# Editing a nanobody against a secreted Ixodes protein

The target was the putative 8.9 kDa secreted protein from Ixodes.

Target sequence: MPSPVGVLYAAAVVVAFCHISDGSISRVAVPVKNGKCAYDGHLLSHNYALDRQSPCEKVICDTKQRVVYIGLCSPVANPENCEIRTREERYPYCCPQPYCGKP

Starting nanobody (both chains numbered sequentially): EVQLLESGGGLVQPGGSLRLSCAASGRTISTYLLAWFRQAPGKERELVSEIKRDGSTNYADSVKGRFTISRDNSKNTLYLQMNSLKPEDTAVYYCNALTWRGGLFTSYWGQGTLVTVSS

Predicted complex (target, then binder):
């Protein structure tokens, strides 16, 4: 599956899927309660990676810096103006993707 | 792979101003989420301000309206303008660059520069 890009959509990637190799990032200061990051109703252990559907993001707690790191979806390249769709799954599969259902 | 070097710290009276600089080498700063953190003696390190790749900024409540983060991509340098300084702002200030690749966050830190606000 780590093959060249452009063959297929969801299956491709060596370590990650080719269409979601890099995303936008954000960082949010959070309270640390009992050794856990308190973020948006979640209590996360240090270095725990939470993959969310709504919002579509990956969240990683850093209790030492008292922040969470947030990985967001990459901007969608859509030069053919295809329909943009999302899936009801956790990050990264919930990220918007173009669906160009032509042969 | 990016190296960060802070400067501009020093002793200043309450109400004074300082401008911190963070010179980057090895990689251009335009590809990172950039931030200033600080750590006062005996306290935990805290996020002070950040500037995202798109130029949007965020500030800790304790510094809003007094501190301004900015960057100059042509000089590969991040800045923190600190106005109306208070004794509570006394800390070592650290420059931080964060990147996200392949599902991994990687964080790079400078050595820190000391700011002392003392009457």

However plausible they look, all structures and binding effects here were computed, not measured.

## 1. A35K+N58G

The binder's A35, in CDR1, grazed target R27, while its N58, in CDR2, had no steady contact. If tested, A35K+N58G should come out behind the starting sequence, which remained the working design. No reliable pose emerged, perhaps because the lysine brought positive charge close to the target's arginine.

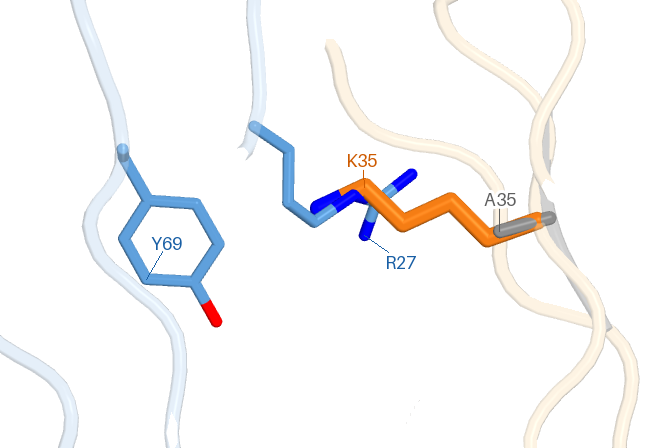
A35K overlaid on the earlier pose, with the old side chain in gray, the new one in orange, and target R27 and Y69 in blue. Only one of the repeated predictions is pictured each time, with dashes for its possible hydrogen bonds; the text follows the consensus of the predictions, so the two can differ.

## 2. E50T+N96G+F105M

Binder E50 (CDR2) formed a salt bridge with target R27, and N96 (CDR3) hydrogen-bonded to it. F105, also in CDR3, rested on target I25, I60, Y69 and I70. Introducing these edits lowered predicted affinity, and the candidate could not be placed with confidence. Stripping R27 of its polar partners was a plausible cause, as was losing the aromatic ring.

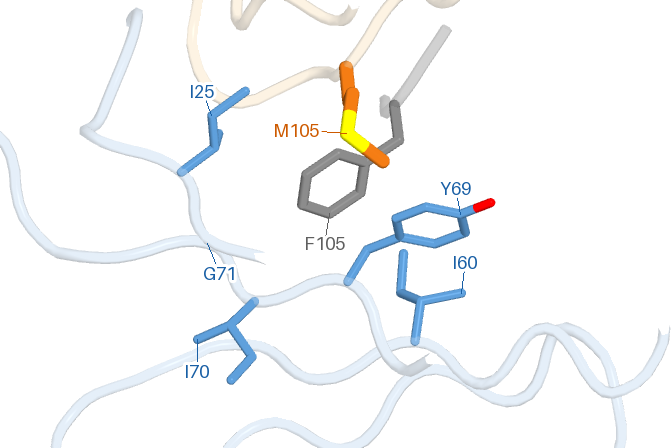
F105M overlaid on the earlier pose, near target I25, I60, Y69 and I70.

## 3. L34V+N96A

Binder L34 (CDR1) only brushed target R27, whereas N96 hydrogen-bonded to it. With L34V+N96A, modelled binding worsened and the pose became uncertain. An alanine side chain cannot accept a hydrogen bond, which made N96A the natural suspect, though it was not tried alone.

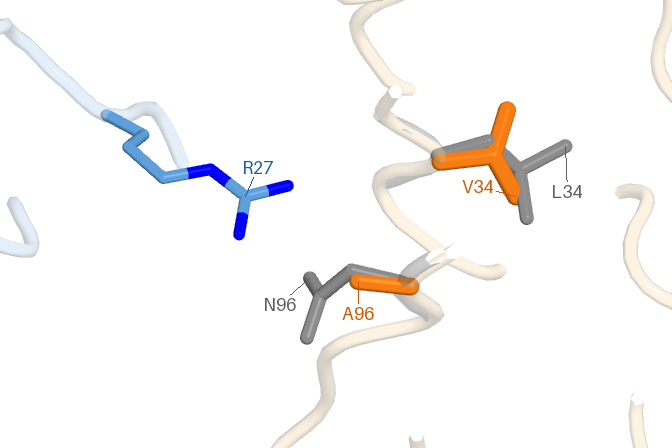
N96A+L34V overlaid on the earlier pose, beside target R27.

## 4. L33F+L34R+L98Q

In CDR1, binder L33 lay against the target strand at I25, S26 and R27, and L34 grazed R27. L98, in CDR3, covered target I25, R27 and Y69. The edits weakened predicted binding, leaving no dependable pose. Extra bulk at 33, positive charge at 34 or a polar amide on a largely nonpolar patch could each have contributed.

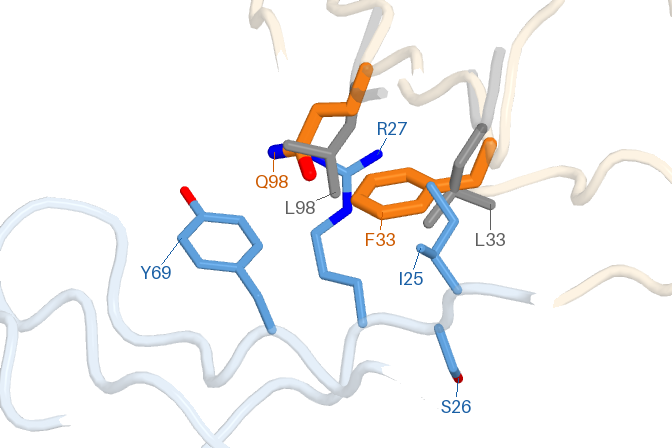
L98Q+L33F overlaid on the earlier pose, with target I25, S26, R27 and Y69.

## 5. A35R+L98I+R101I

Binder A35 sat just within reach of target R27, L98 contacted I25, R27 and Y69, and R101 (CDR3) had no steady partner. This candidate would be expected to trail the working design in a test. Its placement was unresolved. As in candidate 1, a long cation at 35 may have crowded or repelled R27.

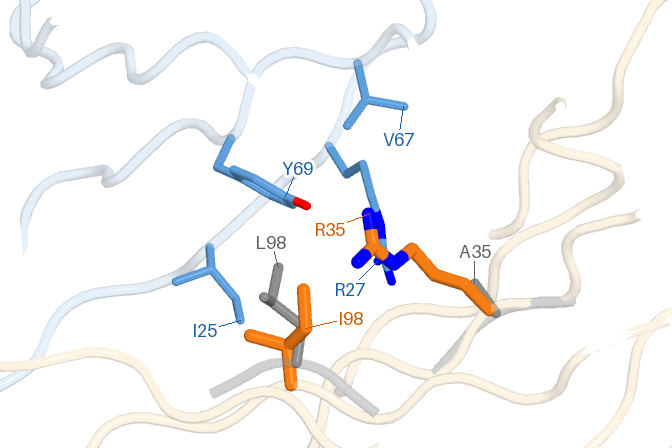
L98I+A35R overlaid on the earlier pose, near target I25, R27, V67 and Y69.

## 6. L98Y+F105I

Binder L98 and F105 both leaned on target I25 and Y69, with F105 extending to I60 and I70. Introducing L98Y+F105I reduced computed affinity, and no trustworthy complex formed. Tyrosine may have been too large at 98, or isoleucine too small to replace the broad ring at 105.

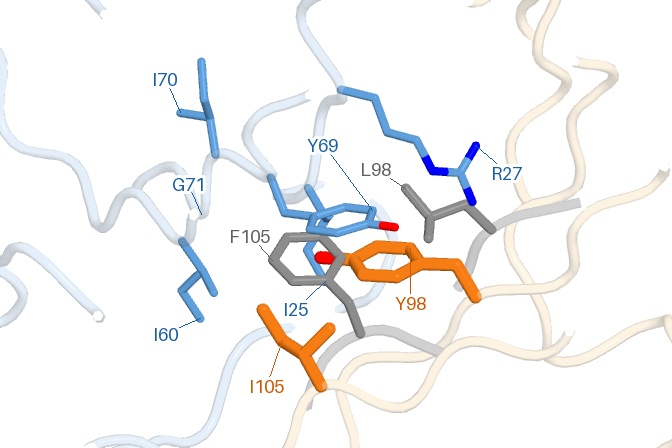
F105I+L98Y with target I25, R27, I60, Y69 and I70.

## 7. L34I+T99S

Both binder residues were marginal, L34 grazing target R27 and T99 (CDR3) grazing I25. Predicted binding held about level, and the working design was kept. I34 still brushed R27, S99 had no steady contact, and the binder's framework F37 lost touch with target V67. These conservative swaps probably mattered little because neither side chain carried much of the interface.

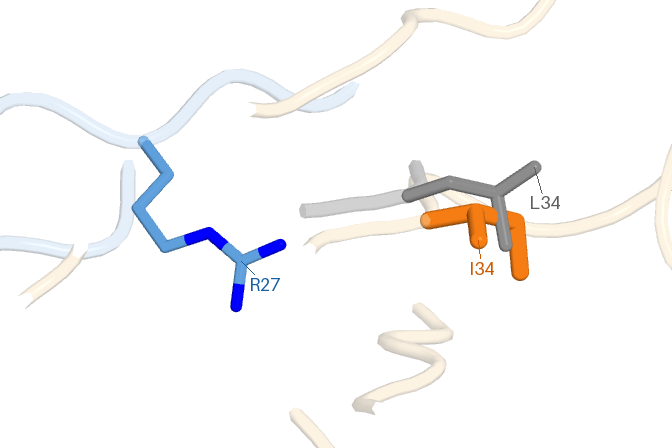
L34I beside target R27.

## 8. L33I+T99R

Binder L33 lay along target I25, S26 and R27, while T99 only skimmed I25. L33I+T99R weakened modelled binding and gave no settled pose. Isoleucine branches closer to the backbone than leucine and may have fitted the strand poorly, though the much larger, charged R99 could also have been responsible.

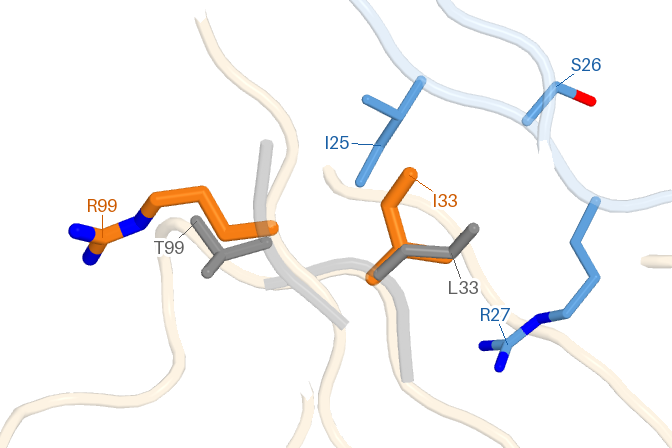
L33I+T99R overlaid on the earlier pose, along target I25, S26 and R27.

## 9. L98F+T99S

Binder L98 contacted target I25, R27 and Y69, and T99 lightly touched I25. In a test, L98F+T99S should fall behind the working design. The pose was unreliable. Since T99S had been tolerated in candidate 7, L98F was the likelier cause, suggesting too little room for a ring at 98.

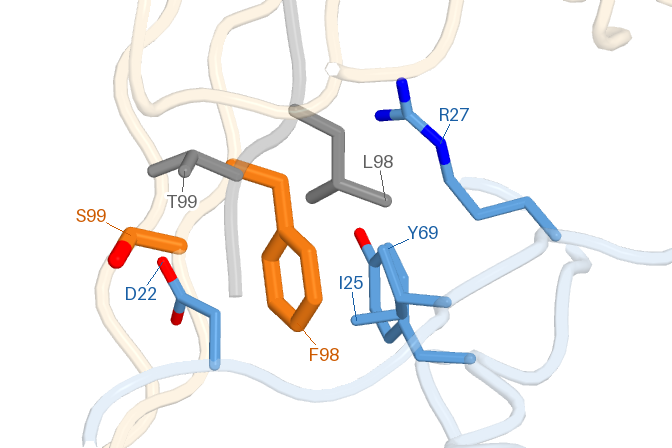
L98F+T99S near target D22, I25, R27 and Y69.

## 10. L33F+N96F

Binder L33 rested on target I25, S26 and R27, and N96 hydrogen-bonded to R27. Introducing both phenylalanines lowered predicted affinity, with no clear binding position. The rings may have crowded the arginine, and F96 could not replace the side-chain hydrogen bond.

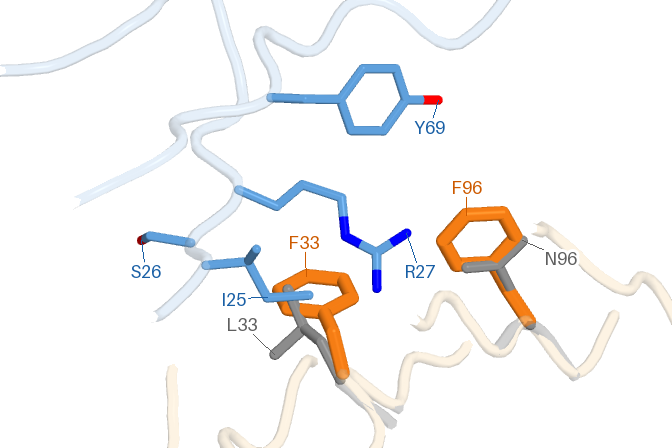
L33F+N96F overlaid on the earlier pose, with target I25, S26, R27 and Y69.

## 11. E50R+L98I

Binder E50 paired with the charge of target R27, while L98 lay against I25, R27 and Y69. Computed binding worsened, and the complex was poorly defined. Reversing the charge at 50 probably turned attraction into repulsion, although a cost from L98I could not be excluded.

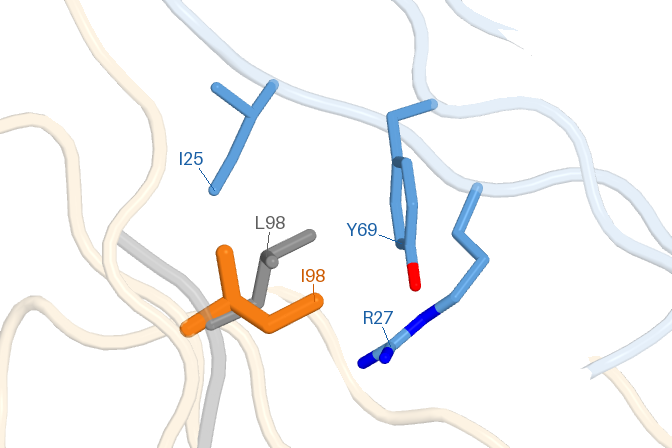
L98I overlaid on the earlier pose, near target I25, R27 and Y69.

## 12. L33A+W100F

Binder L33 contacted target I25, S26 and R27, and W100 (CDR3) sat against I25, K58, G71 and Y91. L33A+W100F strengthened predicted binding, and this candidate became the working design.

F100 kept the tryptophan's partners. A33 still touched I25 and hydrogen-bonded through its backbone to R27, while binder R101 gained contact with target D22. The smaller side chains may have let the loops settle closer, but neither edit was isolated.

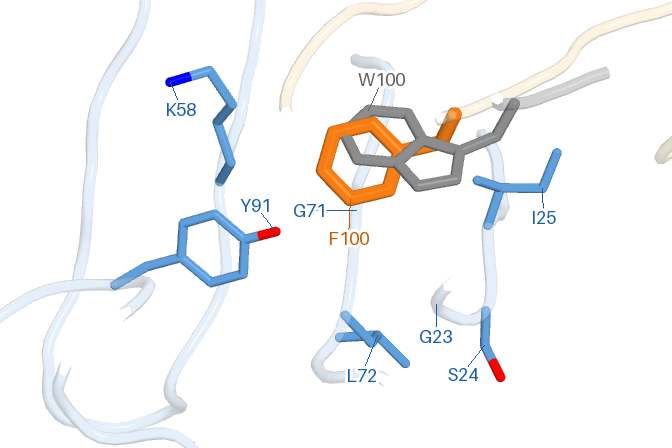
W100F among target G23, I25, K58, G71 and Y91.

## 13. L98A+T99V

Binder L98 covered target I25, R27 and Y69, with T99 at the edge of I25. If tested, L98A+T99V should come out behind the working design. A98 only grazed I25 and R27, V99 still brushed I25, and binder F105 lost contact with target I70 and G71. Looser CDR3 packing in this combination was a plausible explanation.

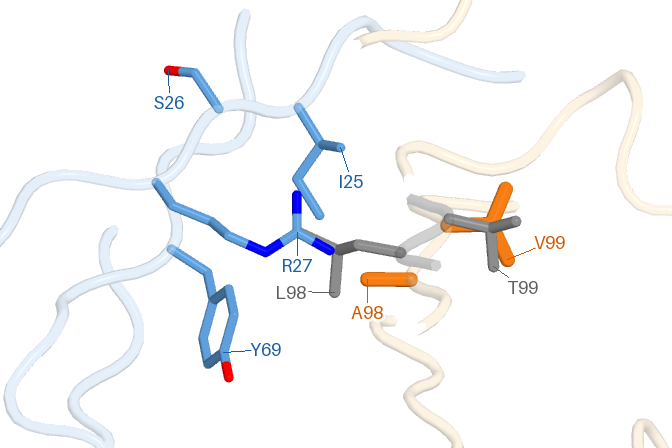
L98A+T99V with target I25, S26, R27 and Y69.

## 14. L98F+F105Y

Binder L98 touched target I25, R27 and Y69, while F105 now spanned K58, I60, Y69, I70 and G71. Introducing L98F+F105Y lowered predicted affinity sharply, and no credible pose remained. The ring at 98 was again suspect, and the added hydroxyl at 105 may have suited its largely nonpolar surroundings poorly.

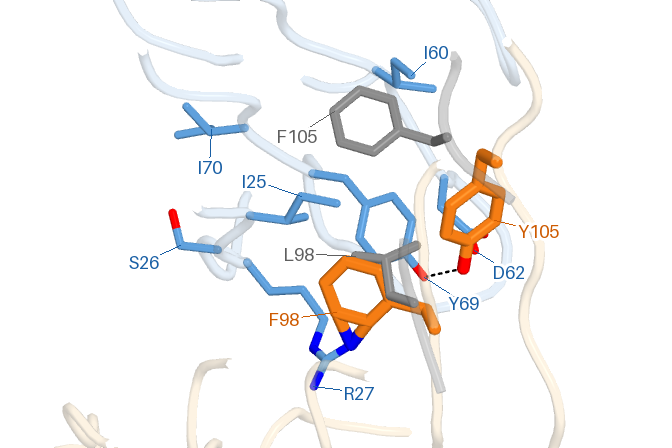
F105Y+L98F near target I25, R27, I60, Y69 and I70.

## 15. A33L+K52Y+S107F

Binder A33 touched target I25 and made a backbone hydrogen bond to R27. K52 (CDR2) lay against target S26, and S107 (CDR3) had no steady contact. Modelled binding improved greatly, making this the working design.

The restored L33 contacted I25 and R27. Y52 kept the S26 contact and hydrogen-bonded to the backbone of R27, while F107 settled against target Y69. Elsewhere, binder F100 reached target G23, and the backbone of binder R45 bonded to Q65. Binder E44, L47 and E50 stopped packing against target R66, V67 and R27, respectively. The new aromatics plausibly helped by covering more of the target's strands, though the gain could not be divided among the edits.

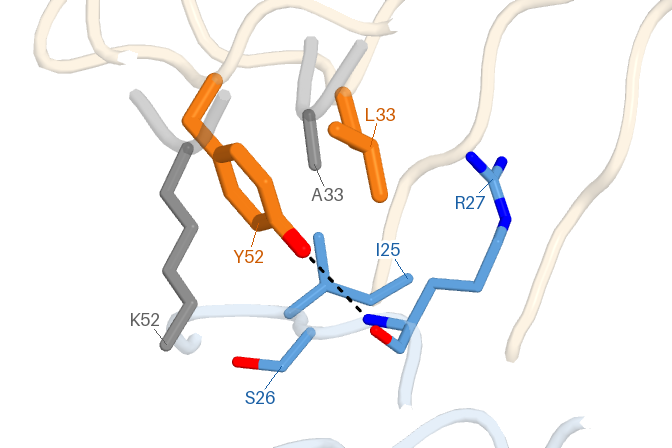
A33L+K52Y along target I25, S26 and R27.

## 16. R53G+L98A

Binder R53 (CDR2) skimmed target I20 and D22, and L98 rested on I25 and Y69. R53G+L98A strengthened predicted binding, and both edits entered the working design.

G53 had no steady contact, and A98 only brushed I25 and Y69. The R45 bond to target Q65 disappeared, as did a contact between binder L47 and target R27. These losses did not explain the gain. Because L98A also appeared in candidate 13, its effect may have depended on the accompanying residues, perhaps including F107, which now covered Y69.

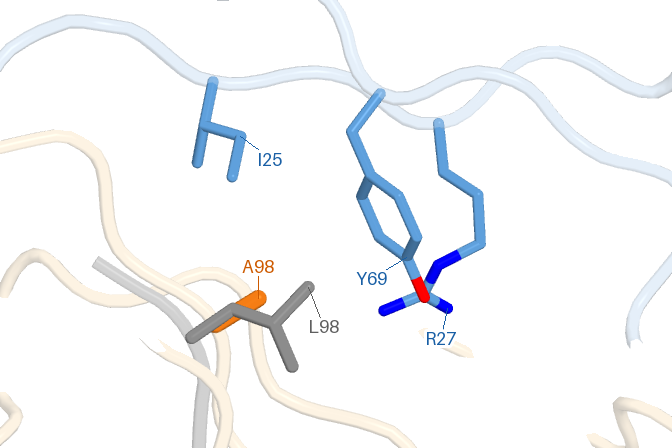
L98A near target I25, R27 and Y69.

## 17. L33T+F100Y

Binder L33 lay on target I25, S26 and R27. F100 sat against I25, K58, G71 and Y91, its backbone hydrogen-bonded to that of G23. Tested, this candidate should fall far behind the working design. Its pose was indeterminate. Threonine shares the early branching of the isoleucine in candidate 8 and may have fitted badly, or the hydroxyl at 100 may have lacked room.

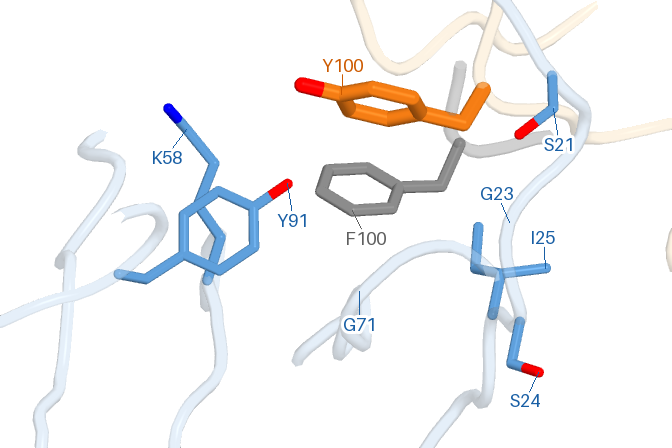
F100Y overlaid on the earlier pose, among target G23, I25, K58, G71 and Y91.

## 18. E50Y+F105I+F107L

Binder E50 held the salt bridge to target R27, F105 spread over I25, K58, I60, Y69, I70 and G71, and F107 leaned on Y69. Introducing these edits cut computed affinity steeply and left no convincing complex. Losing the charge pair and both rings probably weakened the polar and nonpolar parts of the interface together.

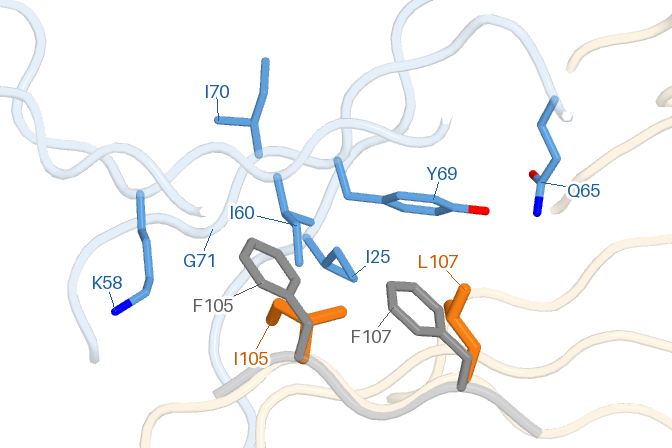
F105I+F107L overlaid on the earlier pose, near target I25, K58, I60, Y69 and I70.

## The resulting design

Candidate 16 was the best overall, carrying K52Y+R53G+L98A+W100F+S107F relative to the start. It had a confidently modelled interface and was predicted to bind far better than the starting nanobody.

Final sequence: EVQLLESGGGLVQPGGSLRLSCAASGRTISTYLLAWFRQAPGKERELVSEIYGDGSTNYADSVKGRFTISRDNSKNTLYLQMNSLKPEDTAVYYCNAATFRGGLFTFYWGQGTLVTVSS

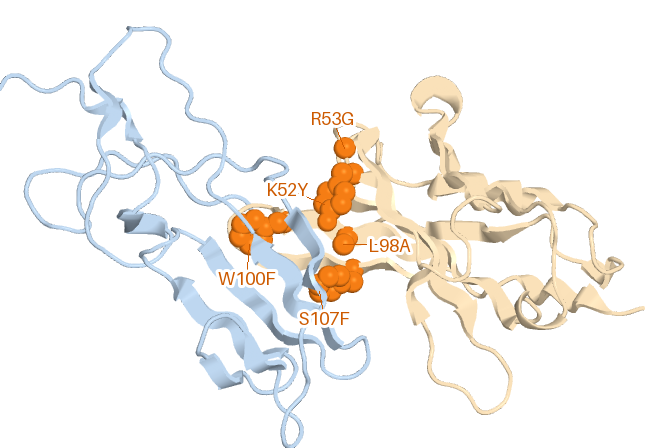
The whole final complex, with the target pale blue, the binder pale orange, and side chains that differ from the start as orange spheres.

## What this target wants

The predictions favored a binder that surrounded target R27 with complementary groups: an acid at 50, a hydrogen-bonding amide at 96, and a tyrosine at 52 to reach its backbone. Binder L33 and framework F37 supplied nonpolar contact around that arginine, while R101 formed a salt bridge with target D22.

They also favored phenylalanines in CDR3, with F100 against target I25, K58, G71 and Y91, F105 across the strand surface around I60, Y69 and I70, and F107 on Y69. Leucine or alanine could be accommodated at binder positions 33 and 98, depending on context.

The predictions argued against cations at 34, 35 or 50, rings at 33 or 98, early-branching side chains at those same two positions, tyrosine at 100, and replacing E50, N96 or F105. Every candidate combined edits, so these were patterns across candidates rather than isolated effects.